User: What surface does this nanobody cover on its target, a DUF1542 domain-containing protein from Staphylococcus haemolyticus?

Target, possibly one domain of the protein: MQPAVVKKDQAKAEIDNVAQAKKAEIDRNSNATEEEKVAAKSKVDEAATTIKQAIDKAVNNSEVDNAIDVGKTAINNIEADNSAKSKAIKHLQELVKQQMTKIEF

Starting nanobody: QVQLVQSGGGLVQAGGSLRLSCAASVRLFGLYDMGWYRQAPGKQRELVADINIFASPNYADSGKGRFTISRDNAKNTVYLQMNRLKPEDTAVYYCHAGPLVNRKQSAWGQGTQVTVSS

Structure prediction before any mutation:
Amino acid sequence: MQPAVVKKDQAKAEIDNVAQAKKAEIDRNSNATEEEKVAAKSKVDEAATTIKQAIDKAVNNSEVDNAIDVGKTAINNIEADNSAKSKAIKHLQELVKQQMTKIEF
Amino acid sequence: QVQLVQSGGGLVQAGGSLRLSCAASVRLFGLYDMGWYRQAPGKQRELVADINIFASPNYADSGKGRFTISRDNAKNTVYLQMNRLKPEDTAVYYCHAGPLVNRKQSAWGQGTQVTVSS
């Protein structure tokens, strides 16, 4: 069991590692313009900042773990281009939300 | 437990505007995706707009260009600004809190009636 301060530092480092890996992936995307790459990397940086702020506010290890899971998912879903794959991912996410409203009734 | 309290509905003439508010009683509100849904009589509840933890909005076609979702994480509140309202927008509007990823609980607000007269 790690002290809460050590776990938060490790969680922030993990988010930074995920963000850096995603930015490298964005730079390798031959389907994206340079302008699209810059915009996508800016979104990755904003996402990392948001998640690290949530980690700072966490009061237990479960909340830290939840912030990490949310952050990894959100960062990995950032895309640099308007490819059919990126549009399909967004469309599927919208359909899932609509199905969730039917289940929760 | 997540509790959502809505305000801001009512009766308005076509072409008018309303702003809906939803205050959440949760820890770490910034980790929740928030949304607005609506249900007209005889119809299924449908998504109107949602906004993720990074304040990136998504809009259903029915309100695109007329509706704006926003969030204020300092106040644990999500808003829906509805402009150029049409009679077809008449419905009960529901706030929803639910993370995009695998959280066990989501929550619905109590609903607020929006009525748009022609």

Advisor: It covers a mostly helical surface, with small nonpolar side chains among charged ones. With each chain numbered sequentially, the binder's CDR1 lies by target Ala54, Lys57, Glu63 and Ala67. CDR2 meets target Ala47, Thr50, Ala74 and Lys97, CDR3 touches target Thr73, and the framework reaches target Thr101, Glu104 and Phe105. All structures here, and all verdicts on whether an edit strengthens, weakens or maintains binding, are computed rather than measured.

User: What happens with binder Ile53 to Leu in CDR2, together with Pro99 to His in CDR3?

Advisor: This candidate comes out far ahead in the prediction. Ile53 only grazes target Thr50, Ile51 and Val70, whereas Leu53 rests against target Ala74. Pro99 has no lasting contact, but His99 hydrogen-bonds to target Asn66, which binder Leu31 now also touches. Both edits plausibly improve the fit, though their shares cannot be separated here. The candidate becomes the template, the best design so far and the base for further edits.

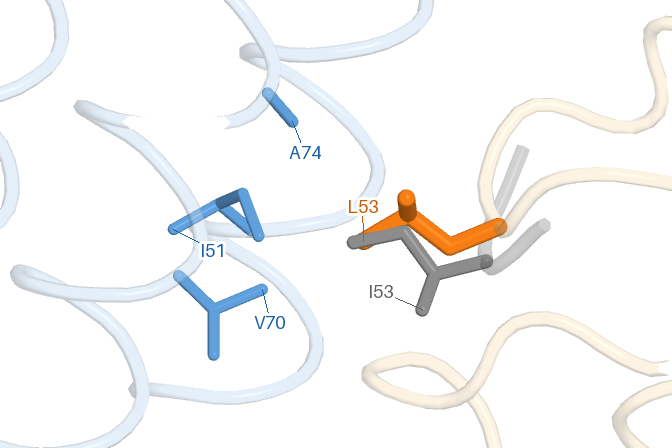
Ile53 to Leu near target Ile51, Val70 and Ala74, with the old side chain gray, the new one orange and target residues blue. Here and below, any dashes link polar atoms that lie close in one sampled model; a bond that most other predictions lack is treated as absent in the text.

User: And binder Arg27 to Asn, in CDR1?

Advisor: That is predicted to be very harmful. Arg27 forms a salt bridge with target Glu63 and a hydrogen bond to the backbone of target Lys57. Asn27 still hydrogen-bonds to Glu63, but the charge pairing and backbone bond are gone, probably because it is neutral and short. The template keeps Arg27.

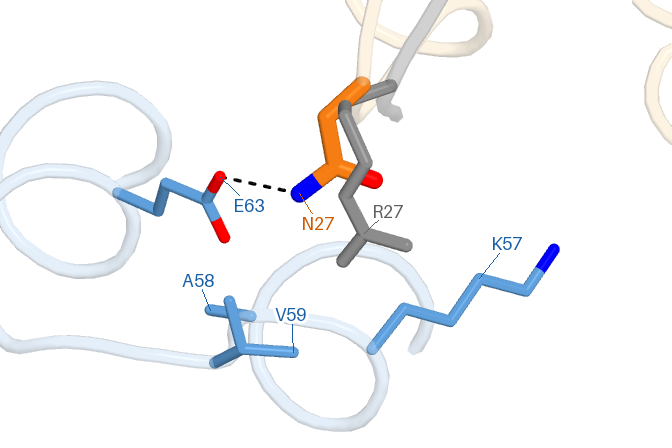
Arg27 to Asn beside target Lys57, Val59 and Glu63.

User: What about Arg27 to Leu?

Advisor: It falls far behind in the prediction, and the model cannot place the binder reliably. Leucine's side chain can make neither of arginine's polar links, which likely explains the loss.

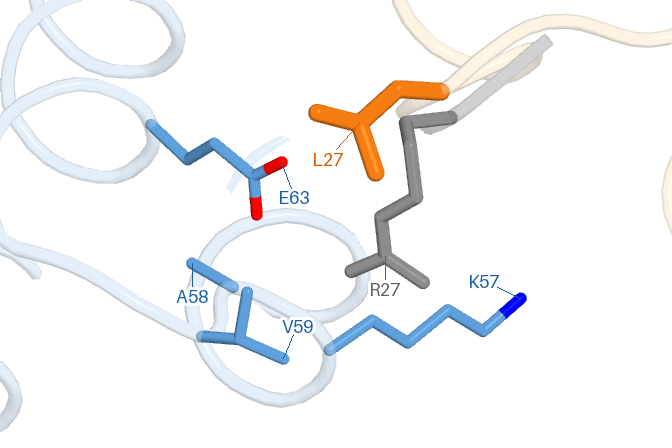
Arg27 to Leu, overlaid on the template's pose, near target Lys57 and Glu63.

User: How do His99 to Tyr and Ser106 to His fare together in the binder's CDR3?

Advisor: The pair is predicted to be harmful. Tyr99 keeps the hydrogen bond to target Asn66 and adds contact with target Val70, while His106 reaches target Ile103, where serine has no stable partner. However, the binder shifts, and its Leu31, Leu100 and Val101 lose target Asn66, Thr73 and Asp69, respectively. Those losses may outweigh the gains, and neither edit is kept.

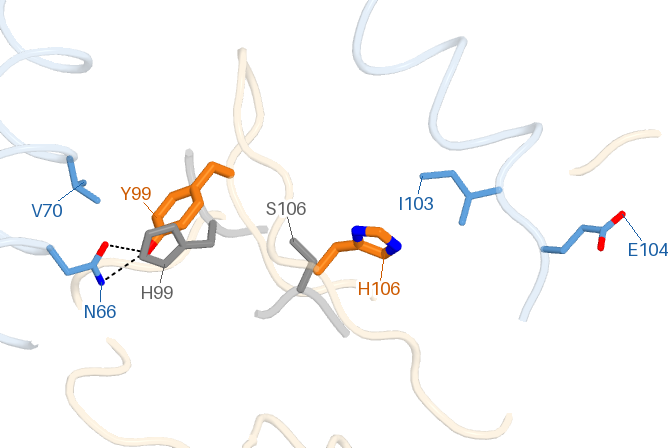
His99 to Tyr and Ser106 to His, with target Asn66, Val70, Ile103 and Glu104.

User: And His99 to Tyr alone?

Advisor: It also comes out behind in the prediction, so the tyrosine carries a cost without His106. It lies against target Val70, this time with no hydrogen bond to target Asn66, and binder Leu31 again loses Asn66. The larger ring may disturb the fit there.

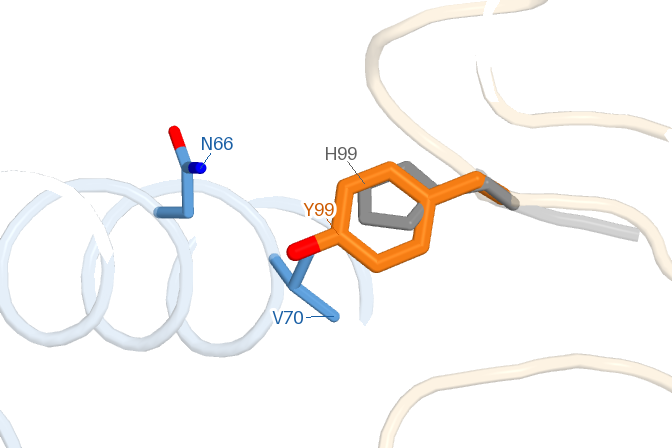
His99 to Tyr beside target Asn66 and Val70.

User: What about binder Leu100 to Gln with Val101 to Trp, also in CDR3?

Advisor: Together they are predicted to be strongly harmful. Gln100 gives up leucine's contact with target Thr73. Trp101 spreads over target Val70, Thr73 and Ala74 but leaves Asp69, and binder Leu31 and His99 both lose target Asn66. Added polarity, added bulk or both could be responsible. The template stays.

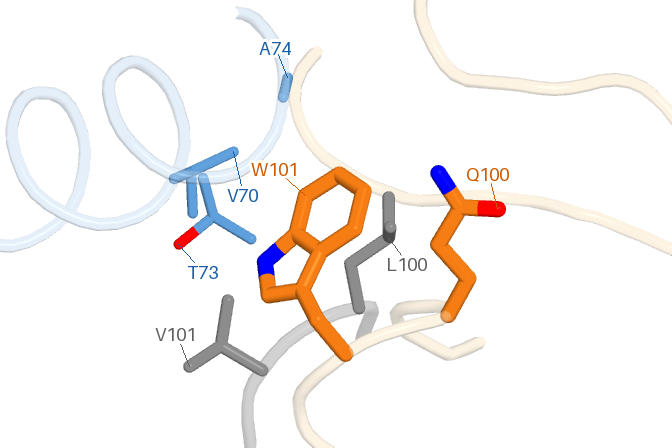
Leu100 to Gln and Val101 to Trp near target Val70, Thr73 and Ala74, with the old binder overlaid on the new pose.

User: What does binder Phe54 to Met do in CDR2?

Advisor: This edit is predicted to be helpful. Phe54 sits against target Ala47, Thr50 and Ala74, while Met54 keeps Ala47 and reaches target Lys43 and Ile78. Next door, binder Leu53 gains contact with target Ala47 and a backbone hydrogen bond to target Thr50. A flexible nonpolar chain may let the loop settle better than a rigid ring does. Met54 joins the template.

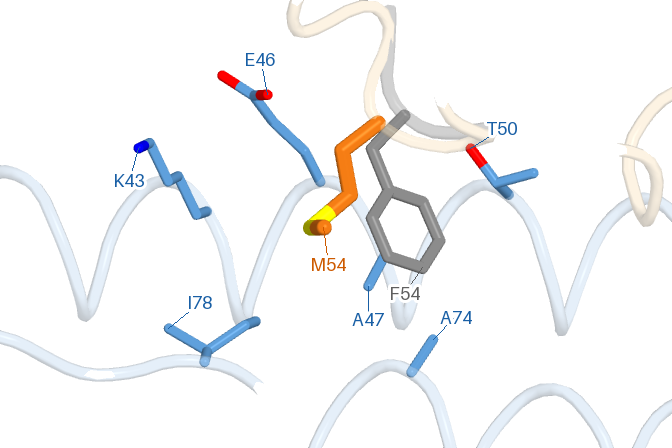
Phe54 to Met among target Lys43, Ala47, Thr50, Ala74 and Ile78.

User: What if binder Leu53 goes back to Ile?

Advisor: The reversal is predicted to be harmless, with no clear gain either. Ile53 retains the backbone hydrogen bond to target Thr50 and the contact with target Ala74, though it fits less closely against Ala47 and Thr50. Either branched side chain seems adequate here, and the template keeps Leu53.

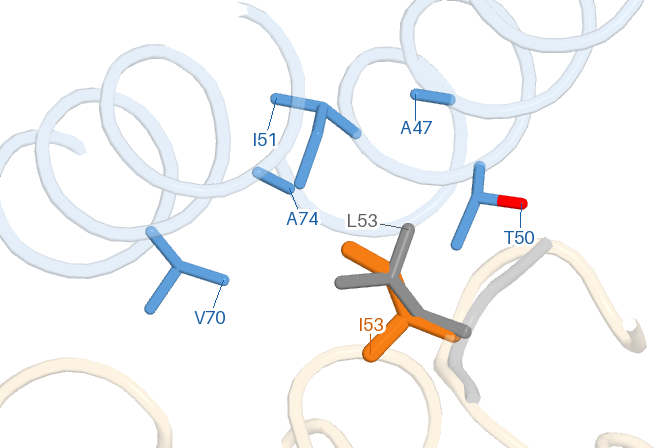
Leu53 to Ile near target Ala47, Thr50 and Ala74.

User: How about binder Met54 to Gln with Val101 to Lys?

Advisor: The prediction puts this candidate behind. Gln54 touches target Glu46 and Ala47 but loses Lys43 and Ile78. Lys101 keeps valine's contacts with target Asp69 and Val70 and adds a salt bridge to Asp69. Lost nonpolar contact at position 54 may outweigh that bridge, although neither edit is seen alone. Both are dropped.

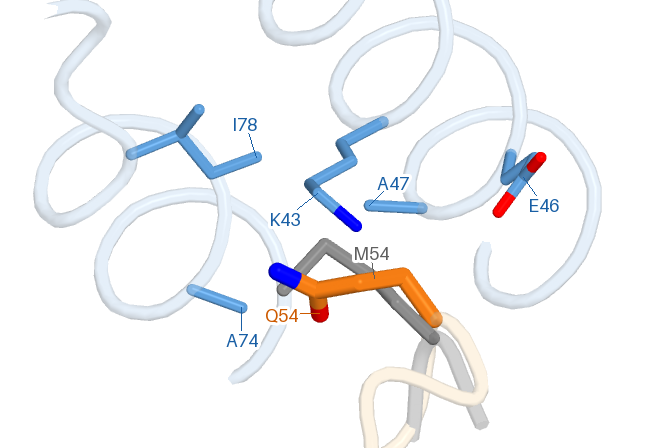
Met54 to Gln, with target Lys43, Glu46, Ala47 and Ile78.

User: And binder Arg27 to Gln?

Advisor: It comes out far behind in the prediction. The binder adopts a different pose, in which Gln27 has no lasting target contact. Glutamine is longer than asparagine but also uncharged, which suggests that hydrogen-bonding ability cannot replace arginine's pairing with target Glu63.

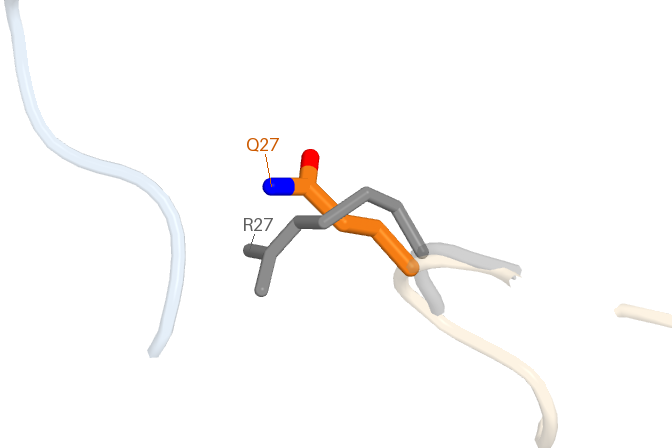
Arg27 to Gln, with the old binder overlaid on the new pose and no target residue near enough to draw.

User: What about binder Leu31 to Ala, in CDR1?

Advisor: The edit is predicted to be very harmful. Leu31 lies across target Ala54, Asn66, Ala67 and Val70, and alanine reaches only Val70. Binder Arg27 also loses its hydrogen bond to the target Lys57 backbone. The small target side chains probably leave a hollow that leucine fills and alanine cannot.

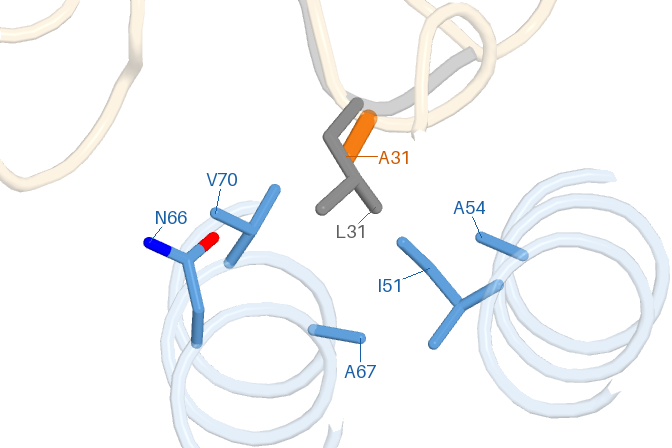
Leu31 to Ala among target Ala54, Asn66, Ala67 and Val70.

User: And binder Leu28 to Phe, in the same loop?

Advisor: This one ends up far behind in the prediction. Phe28 touches the same target residues as leucine, Ala54, Lys57 and Glu63, so its own contacts do not explain the drop. Elsewhere, binder Leu31 loses target Asn66 and binder Leu53 loses target Thr50, hydrogen bond included. The ring may nudge the neighboring residues out of place.

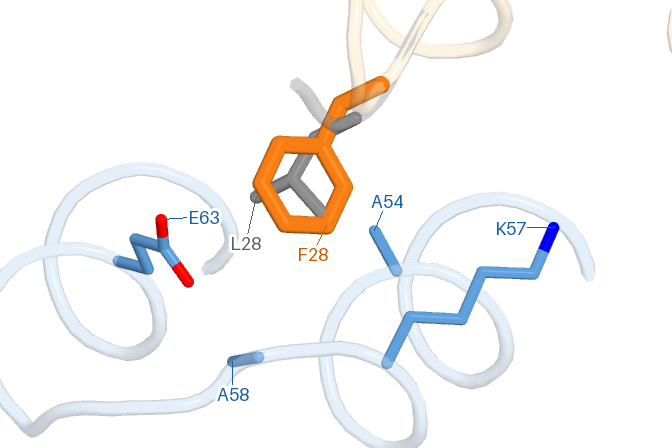
Leu28 to Phe beside target Ala54, Lys57 and Glu63.

User: What about binder Leu28 to Tyr with Leu53 to Ile?

Advisor: That combination is predicted to be severely harmful, and it yields no trustworthy placement from which to read contacts. Since Ile53 alone makes little difference, Tyr28 is the likely cause, in line with the result for phenylalanine. The template keeps both leucines.

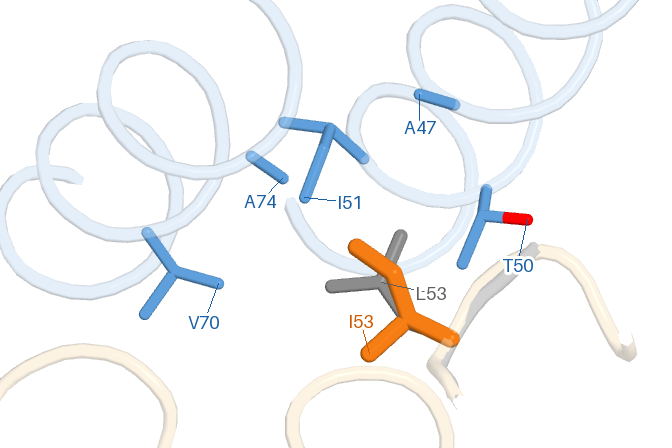
Leu53 to Ile, overlaid on the template's pose, near target Ala47, Thr50 and Ala74.

User: How does binder Leu31 to Tyr fare with Arg103 to Lys in CDR3?

Advisor: The candidate comes out behind in the prediction. Tyr31 keeps target Ala54, Ala67 and Val70 and trades Asn66 for Ile51. Binder position 103 only brushes the target, at Val96 as arginine and Met100 as lysine, and binder His96 loses target Met100. The more closely engaged position 31 is the likelier source of the cost, but that is uncertain. Neither edit is kept.

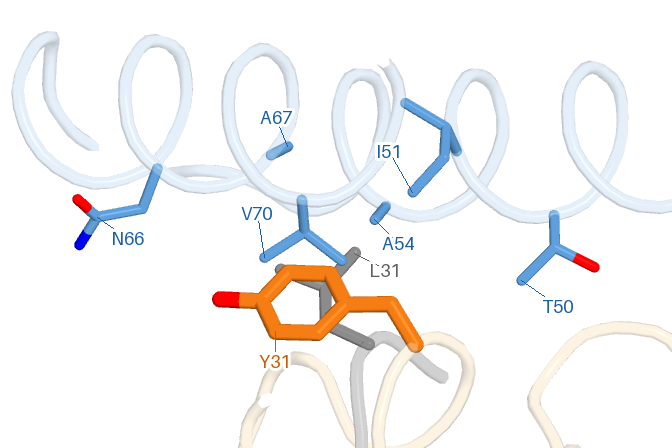
Leu31 to Tyr among target Ile51, Ala54, Asn66, Ala67 and Val70.

User: And Leu31 to Phe by itself?

Advisor: Phenylalanine is predicted to be very harmful, leaving the binder's position unresolved. A rigid ring may fit leucine's hollow poorly, though nothing in the contacts explains why the candidate with Tyr31 suffers less.

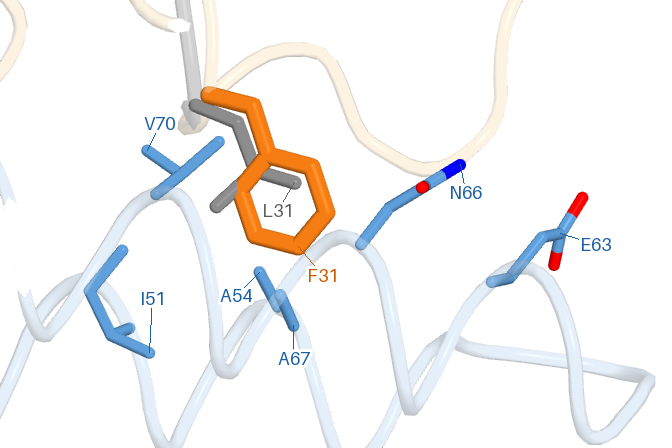
Leu31 to Phe near target Ala54, Asn66, Ala67 and Val70.

User: What about binder Arg27 to Ser with Leu100 to Val?

Advisor: They come out far behind in the prediction, with no dependable model of the complex. Serine lacks arginine's charge and reach, and valine may be too short to cover target Thr73 and Ala74 as Leu100 does. Losing Arg27 could account for the result, so valine's own effect is unknown.

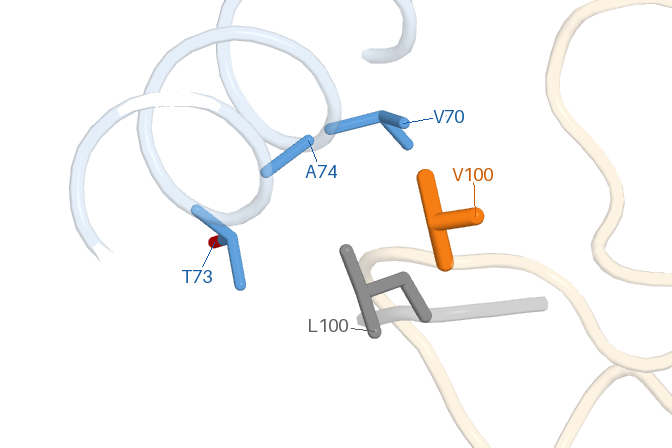
Leu100 to Val, overlaid on the template's pose, near target Val70, Thr73 and Ala74.

User: And binder Arg27 to Lys with Leu31 to Asn?

Advisor: This pair is predicted to be strongly harmful too, and the binder's placement is again uncertain. Lysine keeps the charge but lacks arginine's branched hydrogen-bonding tip, while asparagine puts a polar group in a largely nonpolar site. Either could matter, so whether lysine alone can serve remains open. The template is unchanged.

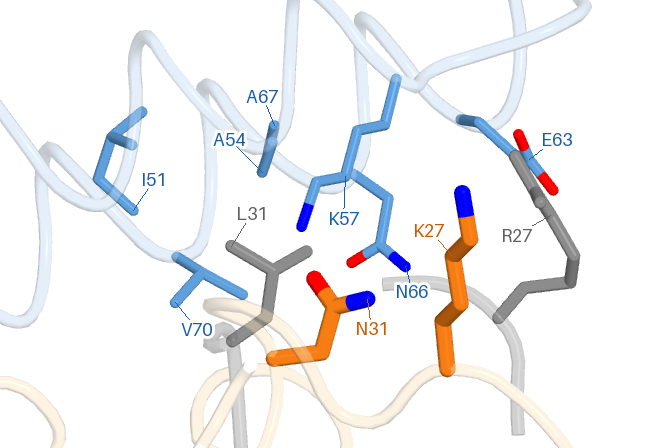
Arg27 to Lys and Leu31 to Asn, overlaid on the template's pose, near target Lys57, Glu63, Ala67 and Val70.

User: What does binder His99 to Tyr do now that the template has Met54?

Advisor: It is again predicted to be harmful. Tyr99 hydrogen-bonds to target Asn66 and touches target Val70, but binder Val101 moves from target Asp69 and Val70 to Thr73. Binder Leu31 loses Asn66, as in every Tyr99 candidate, so crowding of neighbors seems a better explanation than the hydrogen bond. His99 stays.

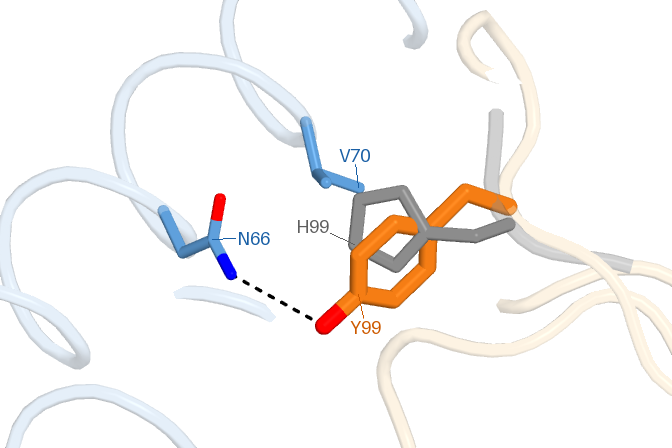
His99 to Tyr, with target Asn66 and Val70.

User: What about binder Gly30 to Glu, in CDR1?

Advisor: This candidate comes out ahead in the prediction. Gly30 only skims target Thr50, whereas Glu30 lies along target Thr50, Ala54 and Lys57 and forms a salt bridge with Lys57. It appears to fill unused space while adding a complementary charge. Glu30 enters the template.

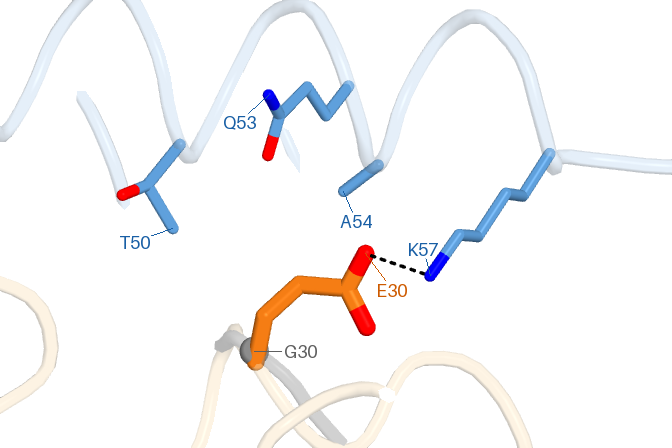
Gly30 to Glu beside target Thr50, Gln53, Ala54 and Lys57.

User: Which design is best overall?

Advisor: The one combining Gly30 to Glu, Ile53 to Leu, Phe54 to Met and Pro99 to His. It comes out far ahead of the starting nanobody in the prediction, with a confidently modelled interface.

Final nanobody: QVQLVQSGGGLVQAGGSLRLSCAASVRLFELYDMGWYRQAPGKQRELVADINLMASPNYADSGKGRFTISRDNAKNTVYLQMNRLKPEDTAVYYCHAGHLVNRKQSAWGQGTQVTVSS

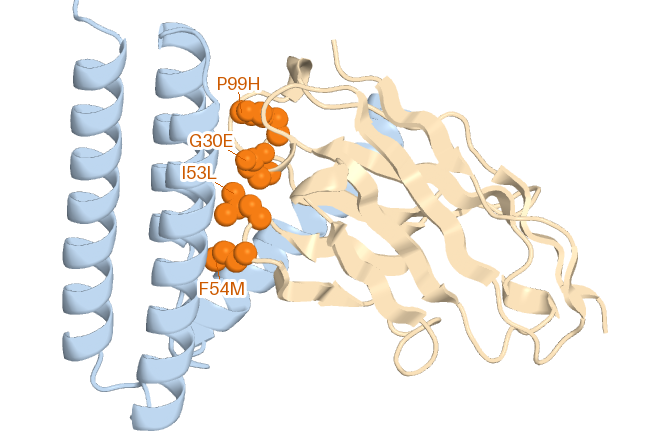
The final complex, with the target pale blue, the binder pale orange and side chains that differ from the start as orange spheres.

User: So what does this target want from a binder?

Advisor: The predictions favor a CDR1 that combines matched charges with snug leucines. Binder Arg27 pairs with target Glu63 and bonds to the target Lys57 backbone, while binder Glu30 pairs with that lysine's side chain. Binder Leu28 and Leu31 cover the patch around target Ala54, Ala67 and Val70.

In CDR2, they favor leucine or isoleucine at 53 and a flexible, nonpolar methionine at 54, reaching target Ile78. In CDR3, they favor histidine at 99, bonded to target Asn66. Binder Leu100 and Val101 are worth keeping, though they are only edited in pairs. Binder Asp50 against target Lys97, and the framework contacts with target Thr101, Glu104 and Phe105, persist but are untested.

The predictions argue against neutral residues at binder position 27, aromatic rings at 28 or 31, alanine at 31 and tyrosine at 99. A larger side chain that gains a contact tends to do poorly here when it costs its neighbors theirs.